# Shaping a nanobody against a Pseudomonas CPCC domain

The target, from a cysteine-rich CPCC domain-containing protein of Pseudomonas: MILCIHCQVPPELRRQPDGDLVMWICPVCNNRGEATPSEARALSSWQLVNDADLPPHTCRAKTPPRFFISAAKWGSRCAGCDFVDHGYATIEGARAGWARATR

The starting binder, a 118-residue nanobody (VHH): EVQLVESGGGLVQPGGSLRLSCAASDYPLSTFYTGWYRQAPGKGREFVAAITVSGTLHYADSVKGRFTISRDNSKNTVYLQMNSLRAEDTAVYYCAAIEPGPYPKKYWGQGTQVTVSS

The two are predicted to dock like this:
Amino acid sequence: MILCIHCQVPPELRRQPDGDLVMWICPVCNNRGEATPSEARALSSWQLVNDADLPPHTCRAKTPPRFFISAAKWGSRCAGCDFVDHGYATIEGARAGWARATR
Amino acid sequence: EVQLVESGGGLVQPGGSLRLSCAASDYPLSTFYTGWYRQAPGKGREFVAAITVSGTLHYADSVKGRFTISRDNSKNTVYLQMNSLRAEDTAVYYCAAIEPGPYPKKYWGQGTQVTVSS
């Protein structure tokens, strides 16, 4: 199981309140993958948001991306500055956006 | 400033047991995600076991069934009971306390050596 990239702790599998979606979430900082009925996709999306091979942000903090979902769209933000990039339908899209913004 | 003091490390034969302690003096460990990490020579620091603020227990697969983490809030201490020790458990063991939140702060002890050798 890939650990939370920010906290280096194992994730927990949680079921959303409506009962048919599952996700992996960090119990410390709430970093999370996709809430989805597919356990395989829940796991793969967790791996995608915790990918240590993504470049750090180009600001002075040089932190890994923090991915989030808002209004049913994915985004990324830097923990060390005001950078935010949002509006992606998928985690894969938000990852590509981060890669473009950091290179 | 959370200060963590580990104790209980030592030299033990394979199959033996040790109990590690991690005590804090300034802040209640019950408000932190508290756990143990270890680092063998030439390797990165790896997760071993943790107890969440709510009391949920987490273990690395390599130690499940052999190691038990517990917390005694009255002594502000977290313990790691290590049974059935193997040579691959040889490492410096570090206690960590992690403040939950969007940008968590992580505090480390100085480490205690565990050596498993025949």

The site consists of target loop residues L3, H6 to P11 and P27 to C29, plus E12 on a strand. The nanobody meets it with all three CDR loops and framework residues Y37 and F47. Numbering runs sequentially along each chain, without an antibody scheme.

Every structure and binding outcome here is a computer prediction, not a measurement. Each candidate is built on and compared with the template, the best design so far.

## 1. Y33->T with G101->F: keep or toss?

Toss; predicted binding is far worse. In the template, Y33 of CDR1 lies against target V9, P27 and V28, while G101 of CDR3 forms a backbone-to-backbone hydrogen bond with V28. The candidate has no reliable bound position. Lost ring contact or crowding by phenylalanine could each be responsible.

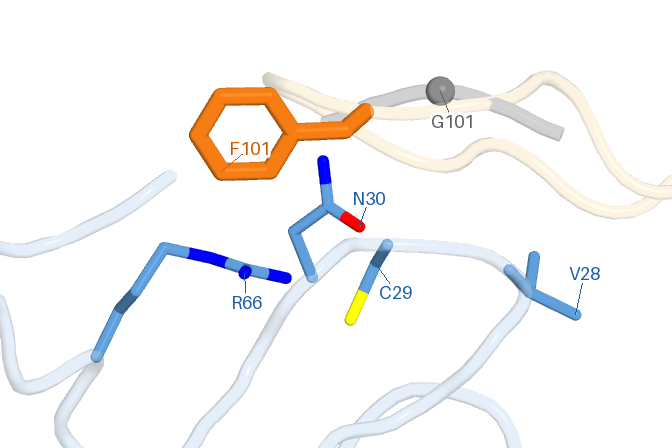
G101->F near target V28, C29, N30 and R66, with the old side chain gray, the new one orange and target residues blue. Each close-up shows one of several predicted models, with close polar atoms joined by dashes; the discussion ignores those that don't recur across predictions.

## 2. Which way does P100->F move binding?

Sharply downward, by prediction. P100 in CDR3 only grazes target V28, yet with phenylalanine the complex cannot be modelled with confidence. Proline restricts the backbone, so its value may lie in shaping the loop.

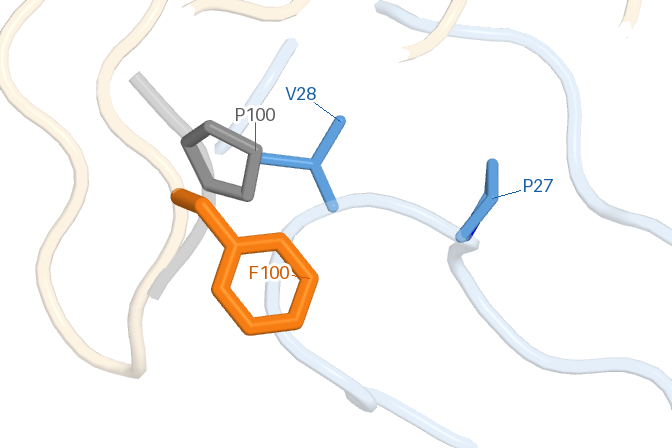
P100->F beside target P27 and V28.

## 3. Is the binder improved by Y33->L with P102->L?

It appears not; predicted binding is much worse. The swaps replace the ring covering target V9, P27 and V28 and a CDR3 proline whose backbone hydrogen-bonds to target R66. No dependable arrangement emerges, and this pairing cannot divide the blame.

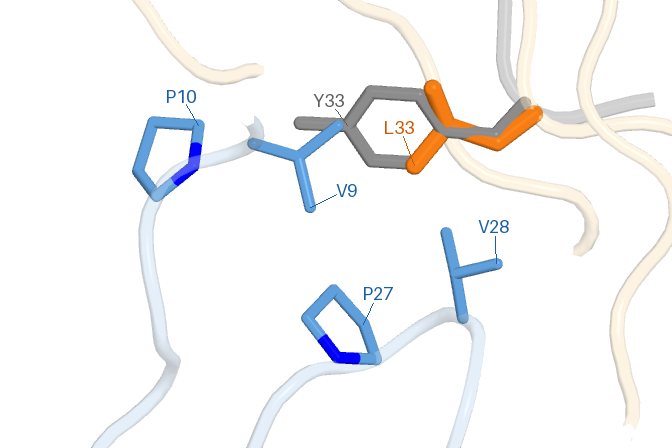
Y33->L among target V9, P10, P27 and V28.

## 4. Does the H58->L candidate hold on as well as the template?

No, it is predicted to hold on far less well, and its placement is uncertain. H58 in CDR2 rests on target P10 and E12 and hydrogen-bonds to E12. Leucine cannot make that bond, and its hydrocarbon side chain is probably a poor neighbor for a carboxylate.

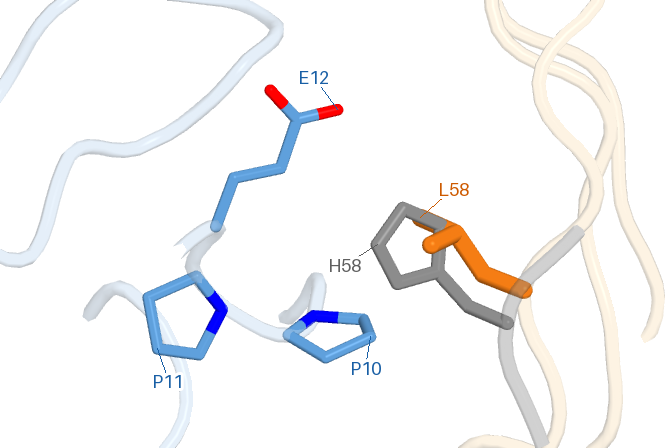
H58->L next to target P10, P11 and E12.

## 5. What do G101->E and Y103->L do to affinity?

They lower predicted affinity greatly. In the template's CDR3, G101 bonds to the backbone of target V28 and Y103 leans on target A79. The candidate finds no convincing fit. A charged side chain may disturb the close backbone approach, though losing the tyrosine could also matter.

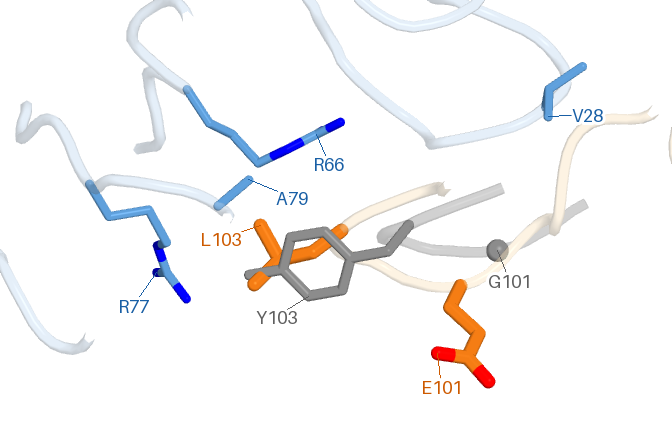
G101->E and Y103->L with target V28, R66, R77 and A79.

## 6. Is F32->L positive, negative or null for affinity?

Positive, the prediction says, and this candidate becomes the template. Neither side chain at this CDR1 position makes steady contact with the target, so the contacts do not explain the gain. An indirect effect on the loop carrying Y33 is possible.

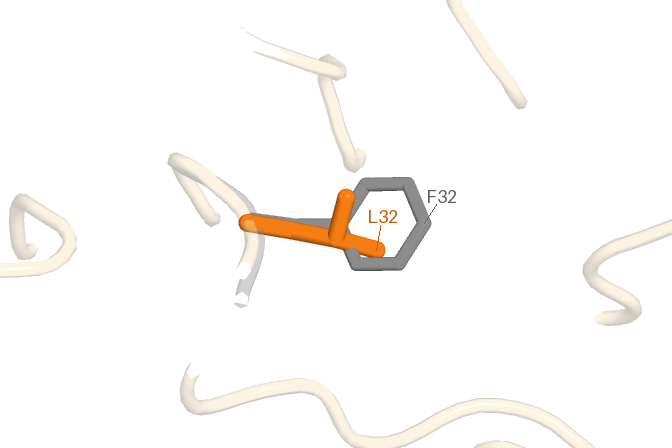
F32->L, with no target residue close enough to be drawn.

## 7. Y33->R: keep or toss?

Toss; modelled binding falls steeply. Binder Y33 now sits on target V9 and V28, while the arginine candidate cannot be placed reliably. A flexible, positively charged side chain likely makes a poor cover for two nonpolar valines.

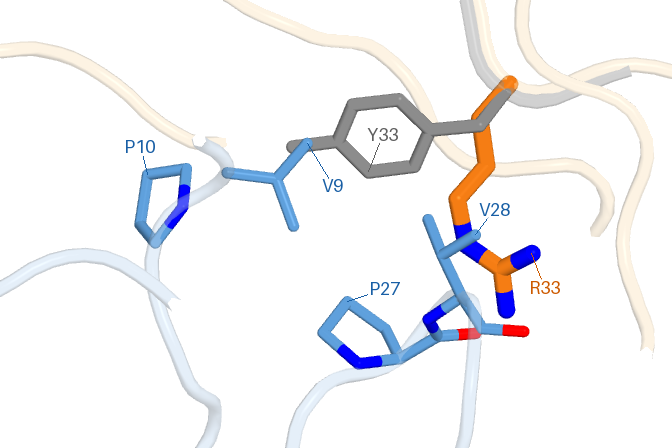
Y33->R laid onto the earlier design's pose, near target V9, P10, P27 and V28.

## 8. In which direction does Y33->D take binding?

Downward; predicted binding deteriorates badly, with no trustworthy bound structure. Aspartate is short and costly to strip of water, so it seems ill suited to replace a ring against target V9 and V28. Neither charge is favored here.

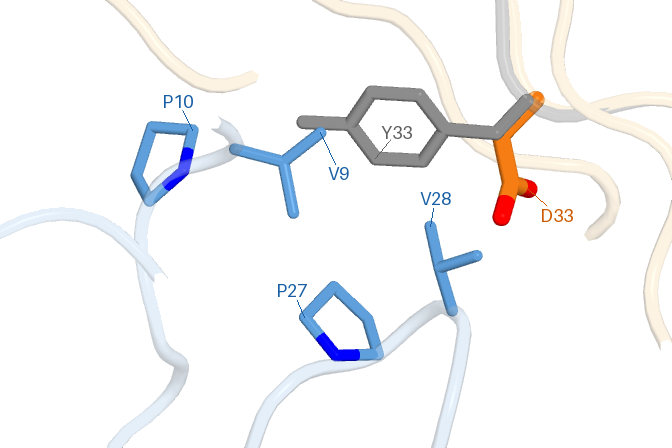
Y33->D laid onto the earlier design's pose, near target V9, P10, P27 and V28.

## 9. Does Y33->F improve the binder?

It appears not; predicted binding worsens, though less than with the charged swaps. Phenylalanine keeps the contacts with target V9 and V28, suggesting that the ring does much of the work. The hydroxyl seems to add something, but the contacts do not show what.

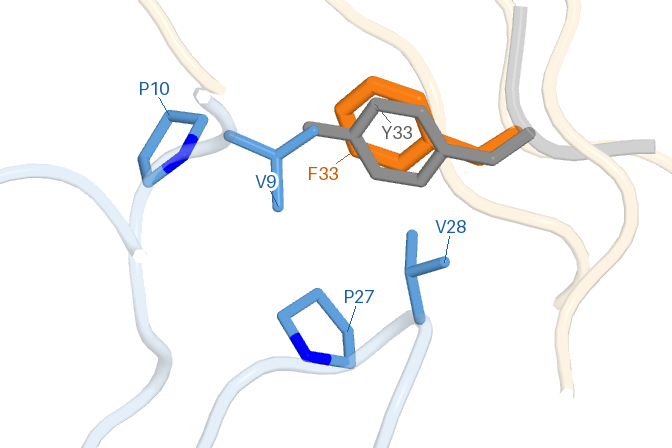
Y33->F against target V9, P10, P27 and V28.

## 10. With P104->T, does the binder hold on as well as before?

No, its predicted hold is far weaker. P104 in CDR3 nestles against target C7, V28 and C29, whereas the threonine candidate has no well-defined position. Proline probably supplies both a compact nonpolar surface and loop rigidity.

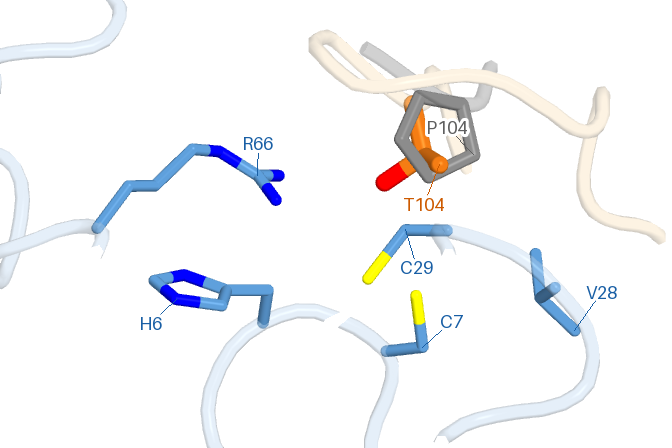
P104->T near target H6, C7, V28, C29 and R66.

## 11. What does T52->S do to affinity?

It raises predicted affinity, so S52 joins L32 in the template. T52 in CDR2 only brushes target E12 and P27. Serine hydrogen-bonds to E12, and binder T56 now also rests against that glutamate. Removing threonine's methyl group may let the loop settle more comfortably.

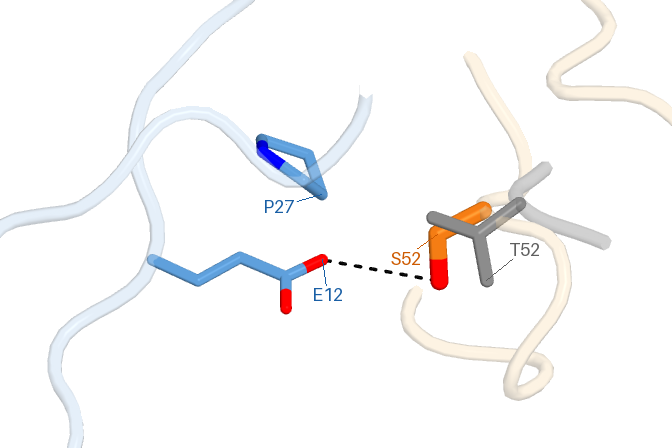
T52->S beside target E12 and P27.

## 12. How does G101->S with P104->G rate for affinity?

Strongly negative, by prediction. Binder S101 keeps the backbone bond to target V28, but G104 loses proline's contacts with V28 and C29. Binder P102 picks up C29, and K106 moves its hydrogen bond from the backbone of target C7 to that of H6. The missing proline is a plausible cause, although serine may contribute.

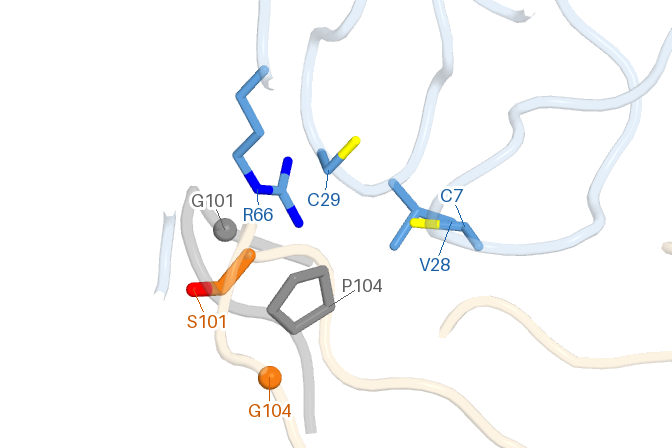
G101->S and P104->G near target C7, V28, C29 and R66.

## 13. P100->D with K106->V: keep or toss?

Toss; expected binding drops heavily. In the template's CDR3, P100 lies on target V28, and K106 touches target C7 and hydrogen-bonds to its backbone. The candidate yields no credible complex. Aspartate brings charge toward a valine, and V106 has no side-chain donor, so either swap could hurt.

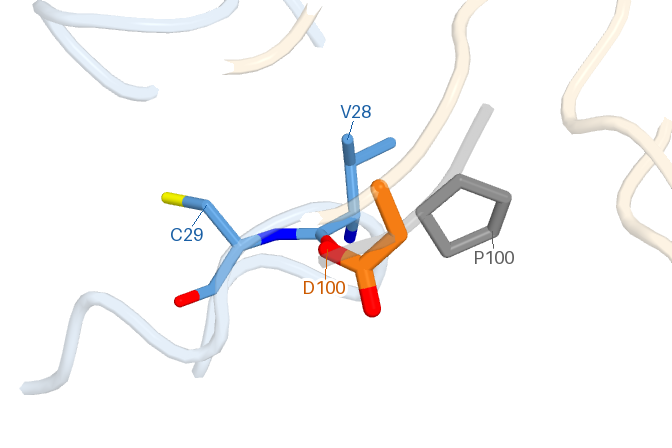
P100->D laid onto the earlier design's pose, beside target V28 and C29.

## 14. Which way do I98->F and K106->Y move binding?

Upward; predicted binding improves, and both CDR3 swaps enter the template. I98 only skims target C7, V9 and V28, whereas F98 presses against both valines. Y106 keeps contact with C7 without lysine's hydrogen bond, and binder Y103 leaves target A79. Better nonpolar coverage may outweigh those losses, but this pair alone cannot assign the credit.

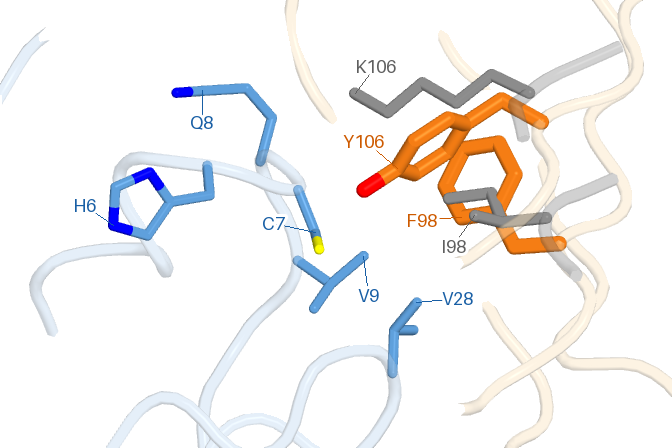
K106->Y and I98->F with target H6, C7, Q8, V9 and V28.

## 15. Is the binder improved by reverting F98->I?

It appears not; computed binding is far worse. Isoleucine hardly reaches target V9 and V28, and binder P104 loses target C29. A new hydrogen bond from binder Y106 to the backbone of target C7 does not compensate. This isolates F98 as important when Y106 is present, probably because its ring fills space that isoleucine cannot.

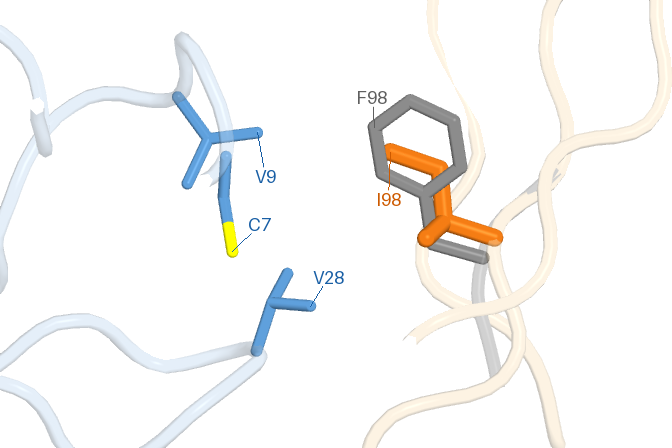
F98->I near target C7, V9 and V28.

## 16. Does the S52->G candidate hold on as well as the template?

Yes, about as well by prediction, and the template keeps serine. Glycine gives up the hydrogen bond to target E12 and makes no steady contact. That bond therefore looks dispensable, and the earlier gain may owe more to shedding threonine's bulk.

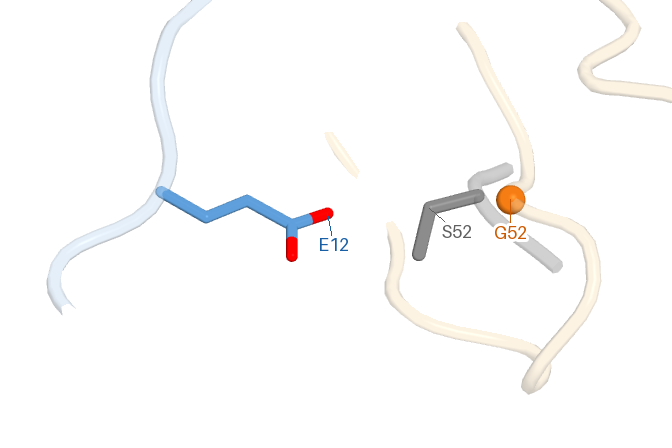
S52->G beside target E12.

## 17. What do S54->K and Y106->I do to affinity?

They lower predicted affinity. S54 in CDR2 lightly touches target E12, but lysine makes no lasting contact despite its complementary charge, and binder S52 loses its bond to E12. Binder I106 no longer rests on target C7. New contacts from binder F98, P102 and Y103 to target C7, R66 and A79, respectively, do not make up the difference. Either swap may be responsible.

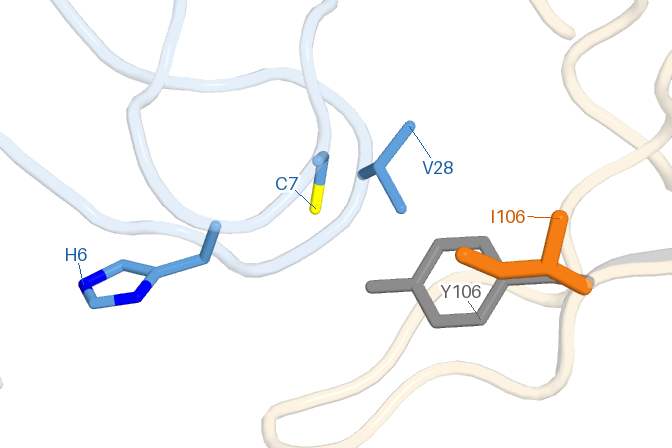
Y106->I near target H6, C7 and V28.

## 18. Is Y33->L alone positive, negative or null for affinity?

Strongly negative, according to the prediction. Binder Y33 spans target V9, P27 and V28 in this template, while leucine keeps P27 and V28 but misses V9. Being nonpolar is apparently not enough without the breadth of a ring.

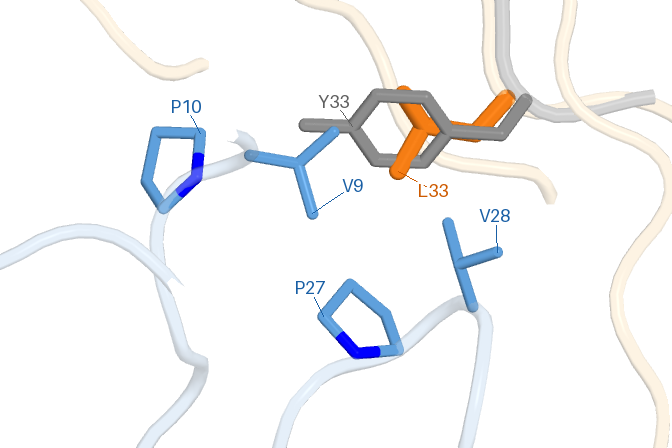
Y33->L against target V9, P10, P27 and V28.

## The resulting design

The best design overall is candidate 14, carrying F32->L, T52->S, I98->F and K106->Y. It is predicted to bind far better than the start, although confidence in its modelled interface is only moderate.

Its sequence: EVQLVESGGGLVQPGGSLRLSCAASDYPLSTLYTGWYRQAPGKGREFVAAISVSGTLHYADSVKGRFTISRDNSKNTVYLQMNSLRAEDTAVYYCAAFEPGPYPKYYWGQGTQVTVSS

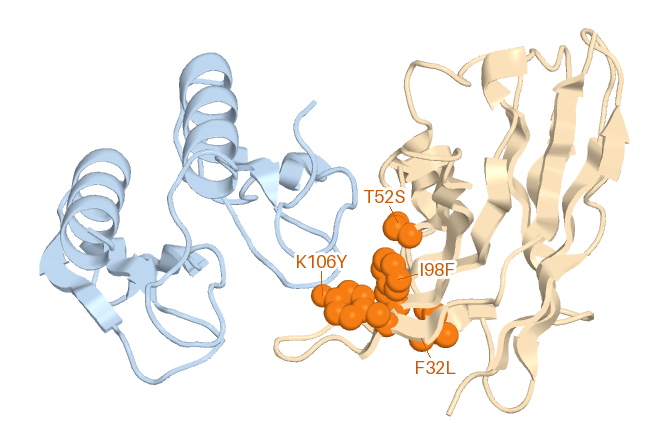
The whole final complex, with the target pale blue, the binder pale orange and side chains that differ from the start as orange spheres.

## What this target wants from a binder

The predictions favor aromatic cover for target V9 and V28, supplied by tyrosine at binder position 33 and phenylalanine at 98. They also favor keeping CDR3's P100, G101 and P104, which meet V28 and C29 through close packing and a backbone hydrogen bond. Y106 covers target C7, though its own contribution is never isolated.

At target P10 and E12, the predictions favor binder H58, which can both pack and hydrogen-bond, with a small residue, serine or glycine, at 52. Leucine is preferred to phenylalanine at 32, away from direct contact. Framework Y37 and F47 meet target Q8 and P10, but no candidate tests them.

The swaps to avoid, on these predictions, are charged or aliphatic residues at 33, isoleucine at 98, leucine at 58 and replacements for the prolines at 100 and 104. Side chains at 101 also deserve caution, although they appear only in paired swaps.